The target is bacterial glutaconate CoA-transferase.

Target sequence: MSASVDFRSVRWELEATDRRMLDKRMSATQAMELVHDGDHVAIGGTLYSRTPMALVFALLKTRRRHLTISRPLTCYEAELFYAAGMADRVITSWIGIGLKWGLPQIMRHYVETGQAVYEEWSHLGIGLRYKAGAMGVPFLPALTMLGSDIARTVELREVDCPYTGQRLAALPALNPDVALIHAHRSDIYGNVQVDGYRHMDVDMARAARRVIVSVEQIVSSDEIRALPTTTILPHFAVDAIVEAPFGAYPSECYGLYHADLRHFDEYVNLVKAKGPDGAREYIAEHVDQHDDFAGFLASLPPGTLDDLVAAAKRLAP

Starting binder sequence: SRLRRALRAVADEMIKSGGRPSPEFVEEAISLIREARNDDDGDYDDEMEFLVQEIAIFIYEER

The two are predicted to dock like this:
Amino acid sequence: MSASVDFRSVRWELEATDRRMLDKRMSATQAMELVHDGDHVAIGGTLYSRTPMALVFALLKTRRRHLTISRPLTCYEAELFYAAGMADRVITSWIGIGLKWGLPQIMRHYVETGQAVYEEWSHLGIGLRYKAGAMGVPFLPALTMLGSDIARTVELREVDCPYTGQRLAALPALNPDVALIHAHRSDIYGNVQVDGYRHMDVDMARAARRVIVSVEQIVSSDEIRALPTTTILPHFAVDAIVEAPFGAYPSECYGLYHADLRHFDEYVNLVKAKGPDGAREYIAEHVDQHDDFAGFLASLPPGTLDDLVAAAKRLAP
Amino acid sequence: SRLRRALRAVADEMIKSGGRPSPEFVEEAISLIREARNDDDGDYDDEMEFLVQEIAIFIYEER
């Protein structure tokens, strides 16, 4: 059972990984064979933006146990993992459903009953932890979090700068066993491109032992080369590519579709009425009932996806 | 920065309005989001992205 992967072991594996250009396409179900009980699974994007929901749904179907979930700003997917009995710990700077809906509806229940650990870091802090993992160093020094209530809670270690004598936080590396990333496009080899804001996805993926990427579209390698500045991950950093149009739904994918606030309302209302049983009902109805994510999308009210595409155009430059 | 302060002010006003801002305010908020995401100065960061996500969800509340 892996509680946490040591940065030295992940670094060695990353350097030894087969770097051949291979066709990495597979189904979401096949990709989840890379995820095991006890794994630390990092989730790309933040909140309502580019959550790899097609991969999250596929992972939920596996019922893996004793997972640690990390994400810079976690949304409702963390509650789904807890309600399914899959997660023991979340490492994040914030968990909720944004300002509109306020506090997490059932997360407090799991923490107070001892079923889950909520490990909080500042937003800059968790970013530096992924960066340390990506760089292959044991920690990064920083001024963030010094003297905070969060620093006391996580028992933050400190160092004195050897050059200035300044007291600094020691932000220990995060090295996920698996990173789940949703992106705009890739070729079949895993040269992955994202439009818009990248969040912490690059450092997160480079820190992880295995990287699974869902993409809105598979494109030719020539198309990848035509827009080289949008490439966030080279093929040798990626283990699996899953084609999943609308694969971030109900979160947004920049330039393609808006987040579906009505779907988030449905979830919030369900868990307000039924607590953890509401989250389990959500999983039964939207995840377990369908063979795959495409089946879930097809079950949405007619016009839902078209409306989200139109809404995204209003916000695009 | 100016954009960061403006985004915070818009988010605060949307909270005060109970998530039902006037159509005129919505159009101003949309314009601000477009400006922030297209800012050539390159100071768009994690905080601004958070504010944009929050503002955008309030804007798209019509049913």
């Amino acid at each position: 059972m892996s509680a946490s992967v040591d940065f030295r072991s992940v670094r060695w594996e990353l350097e030894a990984t087969d770097r051949r250009m291979l066709d990495k396409r597979m189904s979401a179900t096949q990709a989840m064979e890379l995820v095991h009980d006890g794994d630390h699974v990092a989730i790309g994007g933040t909140l309502y933006s580019r959550t790899p929901m097609a991969l999250v749904f596929a992972l939920l179907k596996t019922r893996r146990r004793h997972l640690t979930i990390s994400r810079p700003l976690t949304c409702y997917e963390a509650e789904l993992f807890y309600a399914a009995g899959m997660a023991d710990r979340v490492i994040t700077s914030w968990i909720g459903i944004g300002l509109k809906w306020g506090l997490p509806q059932i997360m407090r229940h799991y923490v107070e009953t001892g079923q889950a650990v909520y490990e909080e870091w500042s937003h800059l802090g968790i970013g530096l932890r992924y960066k340390a993992g990506a760089m292959g160093v044991p920690f990064l020094p920083a001024l963030t979090m010094l003297g905070s209530d969060i620093a006391r809670t996580v028992e933050l270690r400190e160092v004195d700068c050897p050059y200035t004598g300044q007291r600094l936080a020691a932000l220990p590396a995060l090295n996920p066993d698996v990173a789940l990333i949703h992106a705009h496009r890739s070729d079949i080899y895993g040269n992955v491109q994202v439009d818009g804001y990248r969040h912490m996805d690059v450092d997160m993926a480079r820190a992880a032992r295995r990287v699974i990427v869902s993409v809105e579209q598979i494109v030719s390698s020539d198309e990848i080369r035509a827009l080289p500045t949008t490439t966030i991950l080279p093929h040798f950093a990626v283990d699996a590519i899953v084609e999943a149009p609308f694969g971030a739904y109900p979160s947004e994918c920049y330039g393609l579709y808006h987040a579906d606030l009505r779907h988030f309302d449905e979830y919030v209302n369900l868990v307000k009425a039924k607590g953890p049983d509401g989250a389990r009902e959500y999983i039964a109805e939207h995840v377990d009932q369908h063979d795959d994510f495409a089946g879930f999308l097809a079950s949405l009210p007619p016009g839902t996806l078209d409306d989200l595409v139109a809404a995204a155009k209003r916000l695009a430059p | 920065s100016r954009l960061r302060r403006a985004l915070r002010a818009v988010a605060d006003e949307m909270i005060k309005s109970g998530g039902r801002p006037s159509p005129e305010f919505v159009e101003e908020a949309i314009s601000l989001i477009r400006e922030a995401r297209n800012d050539d100065d390159g100071d768009y960061d994690d905080e601004m992205e958070f504010l944009v996500q929050e503002i955008a969800i309030f804007i798209y509340e019509e049913r």

All structures and binding outcomes described here are computational predictions, and none has been measured.

## Variant 1: Asp45Leu, Ile57Thr, Tyr60Met

The template, meaning the best design so far, is initially the starting binder. Its loop residue Asp45 grazes target Tyr197. On helix 3, Ile57 rests against target Tyr48, Trp101 and Leu261, and Tyr60 against target His258, Leu261, Leu308 and Ala311. Together, the edits are predicted to be very damaging. No reliable binding arrangement emerges, possibly because nonpolar packing is lost.

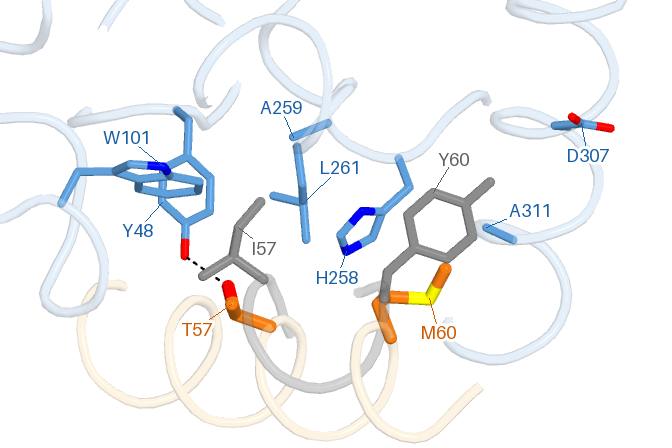
Binder edits Tyr60Met and Ile57Thr near target Tyr48, Trp101 and His258, with old side chains gray, new ones orange and target residues blue. Only one of the repeated predictions is pictured each time, with dashes for its possible hydrogen bonds; the text follows the consensus of the predictions, so the two can differ.

## Variant 2: Glu61Ala

Binder loop residue Glu61 forms a salt bridge with target Lys100 and touches target Leu261. Alanine is predicted to be harmless, and the template stays. Ala61 still touches Lys100, and new contacts elsewhere, including binder Ile57 with that lysine, may offset the missing charge pair.

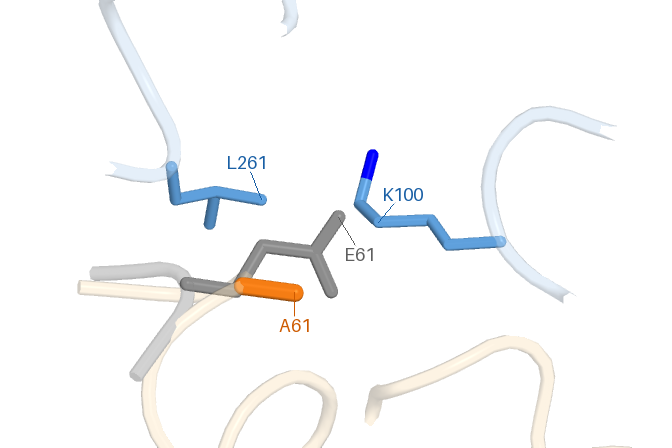
Binder edit Glu61Ala beside target Lys100 and Leu261.

## Variant 3: Ala56Gly

In binder helix 3, Ala56 hydrogen-bonds through its backbone to target His258. The glycine variant ranks worse. The bond survives, so the contacts offer no explanation, although glycine's flexibility may destabilize the helix.

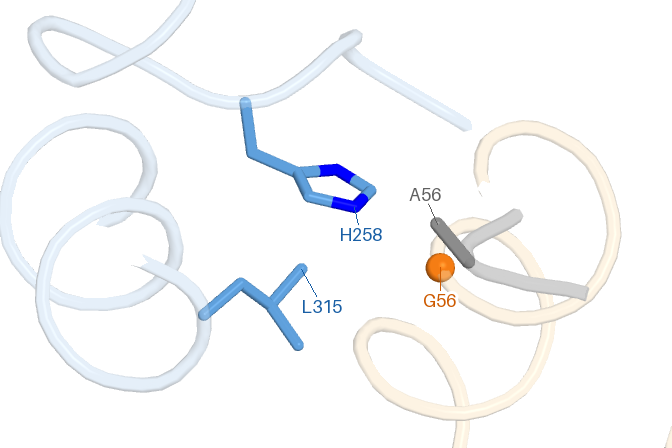
Binder edit Ala56Gly beside target His258 and Leu315.

## Variant 4: Glu54Met

Glu54, on binder helix 3, lies against target Gly98 and Leu99 and hydrogen-bonds to the latter's backbone. With methionine, predicted affinity decreases. Met54 keeps both neighbors and reaches target Tyr48, but the hydrogen bond disappears and binder Ile57 leaves target Leu261. The added packing apparently cannot repay these losses.

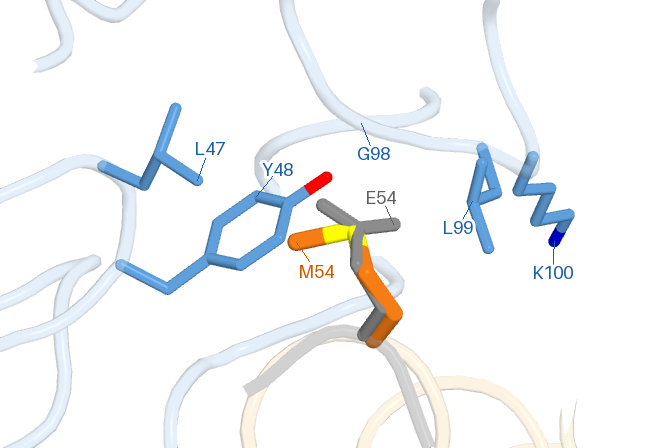
Binder edit Glu54Met near target Tyr48, Gly98 and Leu99.

## Variant 5: Ile30Asp

On binder helix 2, Ile30 nestles against target Arg314 and Leu315. Aspartate is far inferior by the score, and the binder cannot be placed with confidence. Despite the nearby arginine, a carboxylate probably suits this spot poorly because it must shed water beside a leucine.

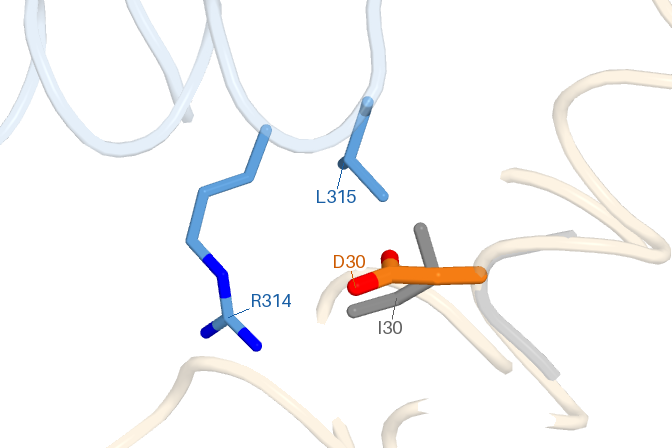
Binder edit Ile30Asp, overlaid on the template's pose, beside target Arg314 and Leu315.

## Variant 6: Tyr44Phe, Ile57Phe, Tyr60Phe

Binder loop residue Tyr44 leans on target Tyr197, while binder Ile57 and Tyr60 share target Leu261. Making all three phenylalanine sharply decreases predicted affinity and leaves the complex uncertain. A ring at position 57 may crowd target Tyr48 and Trp101, or the missing hydroxyls may matter.

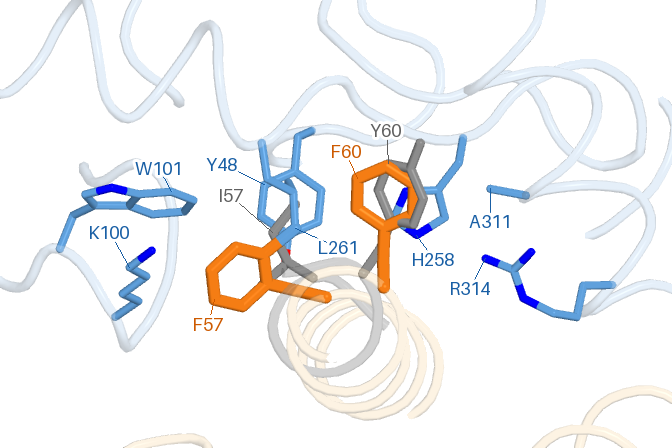
Binder edits Tyr60Phe and Ile57Phe near target Tyr48, Trp101, His258 and Leu261.

## Variant 7: Glu49Asp, Glu54Met, Tyr60Gln

Along binder helix 3, Glu49 touches target Tyr197 and His199, Glu54 bonds to target Leu99, and Tyr60 covers target Leu261 and its neighbors. This combination ranks far worse, with no dependable pose. Glu54Met is already unfavorable alone, and shortening residue 49 or removing the ring at 60 plausibly adds to the cost.

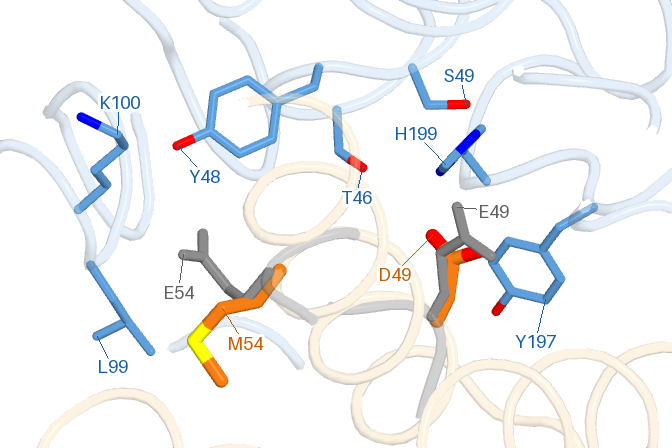
Binder edits Glu54Met and Glu49Asp, overlaid on the template's pose, near target Leu99, Tyr197 and His199.

## Variant 8: Ile30Val

This edit trims one carbon from binder Ile30, which spans target Arg314 and Leu315. It is predicted to be harmful. Val30 reaches only Leu315. Taken with the larger penalty for aspartate, this suggests that the position needs both nonpolar character and sufficient length.

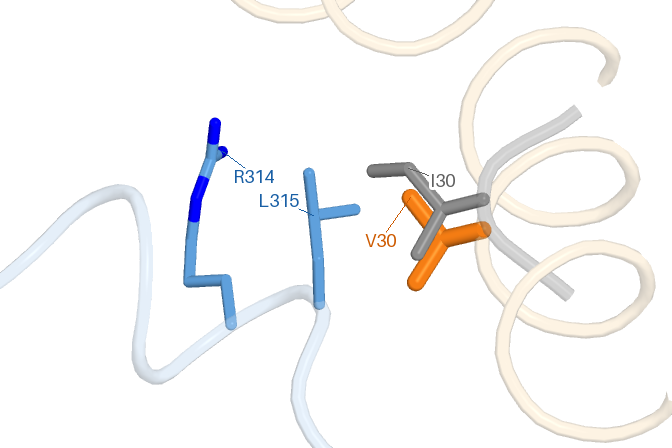
Binder edit Ile30Val beside target Arg314 and Leu315.

## Variant 9: Arg34Ile, Asp46His, Gln53Glu

Arg34, on binder helix 2, hydrogen-bonds to the backbone of target Arg314 and Ala316. On helix 3, Asp46 bonds to target His123 and Tyr197, and Gln53 touches target Tyr48 and Ser49. Predicted affinity decreases steeply, and no trustworthy complex results. Isoleucine cannot make arginine's side-chain hydrogen bonds, and all three edits alter charge, so any could contribute.

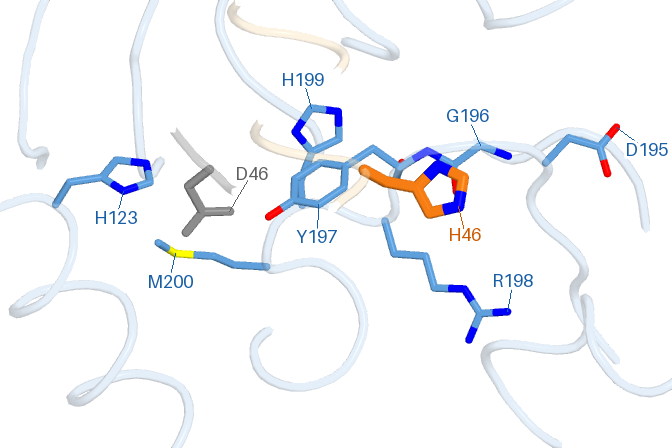
Binder edit Asp46His, overlaid on the template's pose, near target His123 and Tyr197.

## Variant 10: Ile15Leu, Arg37Val, Tyr60Phe

Each binder helix receives one edit. Ile15 brushes target Leu99, Arg37 lies against target Tyr254, and Tyr60 meets the target patch around His258. The set is predicted to be very harmful, leaving the binder's placement unresolved. Every variant replacing Tyr60 has fared badly, which hints at its importance, but none changes it alone.

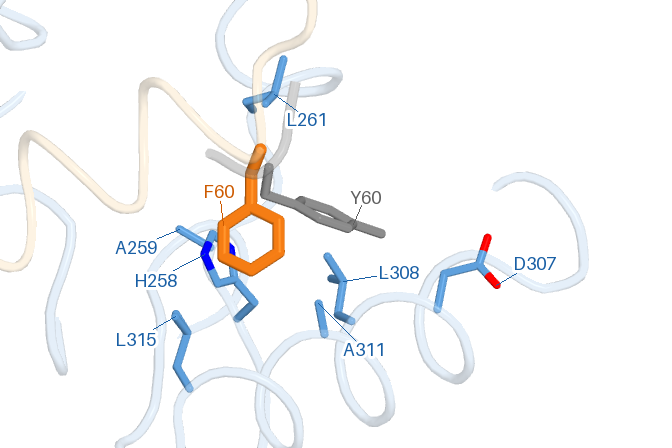
Binder edit Tyr60Phe, overlaid on the template's pose, near target His258, Leu261 and Ala311.

## Variant 11: Ala56Lys

A long, charged residue replaces binder Ala56, whose backbone bonds to target His258. The edit is predicted to be tolerated, and the template is retained. Lys56 loses that bond but reaches target Leu315, while helix 2 gives up some contacts. Unlike glycine, lysine favors helices and offers a carbon chain for packing, which may explain the difference.

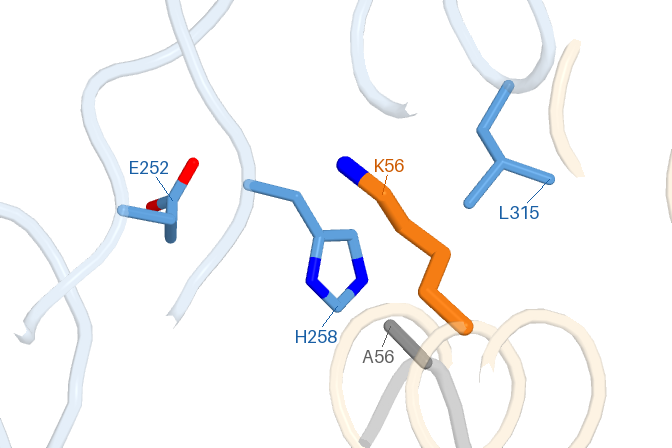
Binder edit Ala56Lys near target Glu252, His258 and Leu315.

## Variant 12: Asp45Ser

Binder Asp45, just before helix 3, makes only glancing contact with target Tyr197. Serine ranks far worse and yields no convincing pose. So slight a contact does not explain the result. The aspartate may help shape the loop, a role that leucine in variant 1 could also disrupt.

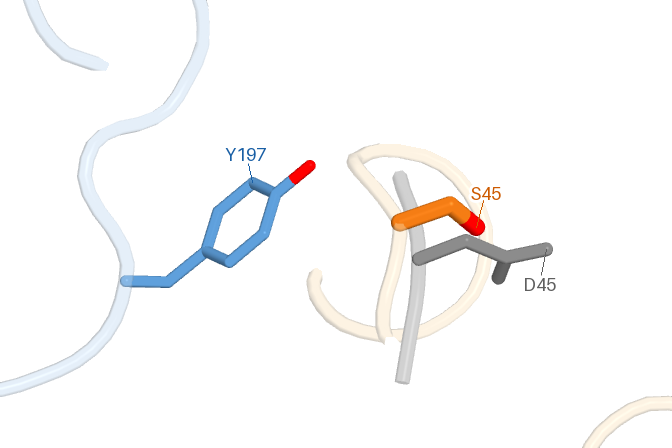
Binder edit Asp45Ser beside target Tyr197.

## Variant 13: Ala11Leu, Asn38Arg, Ile59Val

Binder Ala11 (helix 1) and Ile59 (helix 3) have no consistent target partners, while Asn38 (helix 2) touches target Pro317. The variant is far superior by the score and becomes the template.

Leu11, Arg38 and Val59 only skim target Leu99, Pro317 and Arg314, respectively. However, binder Arg34 now meets target Pro317, and binder Ile57 meets target Lys100. The edits may act indirectly by adjusting how the helices sit, though none can be credited individually.

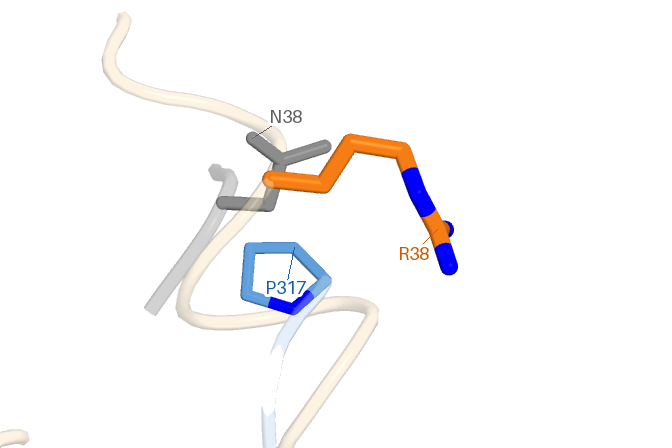
Binder edit Asn38Arg beside target Pro317.

## Variant 14: Glu61Ala

In the new template, binder Glu61 still lies against target Lys100 and forms a salt bridge with it. Alanine is predicted to be advantageous here and is carried forward.

Ala61 keeps contact with the lysine, and binder Phe58 joins it. Binder Tyr60 exchanges target Leu261 and Leu308 for Leu315 and a hydrogen bond to the backbone of target Ala311. The smaller residue may let the helix end settle differently. Since the same edit is neutral in variant 2, its value appears to depend on the surrounding sequence.

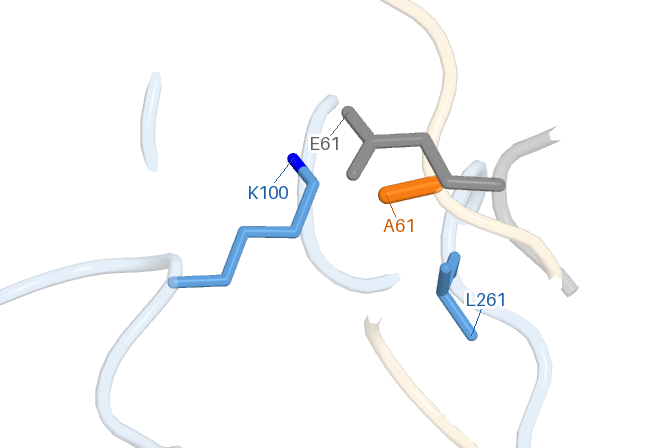
Binder edit Glu61Ala near target Lys100 and Leu261.

## Variant 15: Glu49Thr

Glu49, on binder helix 3, contacts target Tyr197 and His199 but lies near the like charge of target Glu252. With threonine, predicted affinity decreases greatly, and no binding mode is well defined. Lost reach probably outweighs any relief from repulsion, a reading also consistent with the shorter aspartate in variant 7.

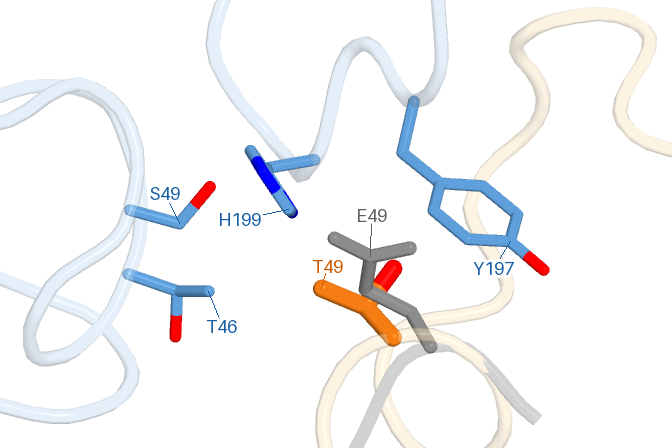
Binder edit Glu49Thr near target Tyr197 and His199.

## What the target wants

The best design is variant 14, which carries Ala11Leu, Asn38Arg, Ile59Val and Glu61Ala and ranks far better than the starting binder.

Final binder sequence: SRLRRALRAVLDEMIKSGGRPSPEFVEEAISLIREARRDDDGDYDDEMEFLVQEIAIFVYAER

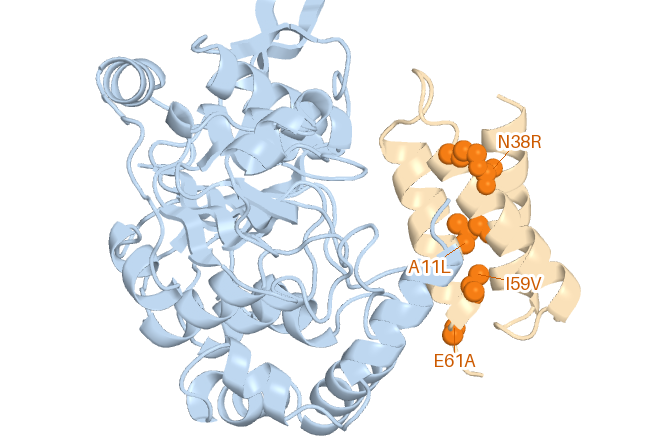
The final complex, with the target pale blue, the binder pale orange and side chains that differ from the start as orange spheres.

The predictions favor an interface carried by binder helices 2 and 3. Single edits support a nonpolar side chain of isoleucine's size at 30 for target Arg314 and Leu315, glutamate's reach at 49 for target Tyr197 and His199, and a hydrogen-bond acceptor at 54 for the backbone of target Leu99. They also support aspartate at 45 and a helix-friendly residue at 56. Alanine at 61 helps once Leu11, Arg38 and Val59 are present.

Modelled contacts and combined edits argue, less directly, for keeping the hydrogen bonds of binder Arg34 and Asp46, aliphatic Ile57 against target Tyr48 and Trp101, and aromatic Tyr60 beside target His258. The predictions disfavor a negative charge or shorter side chain at binder position 30, serine at 45, threonine at 49, methionine at 54 and glycine at 56.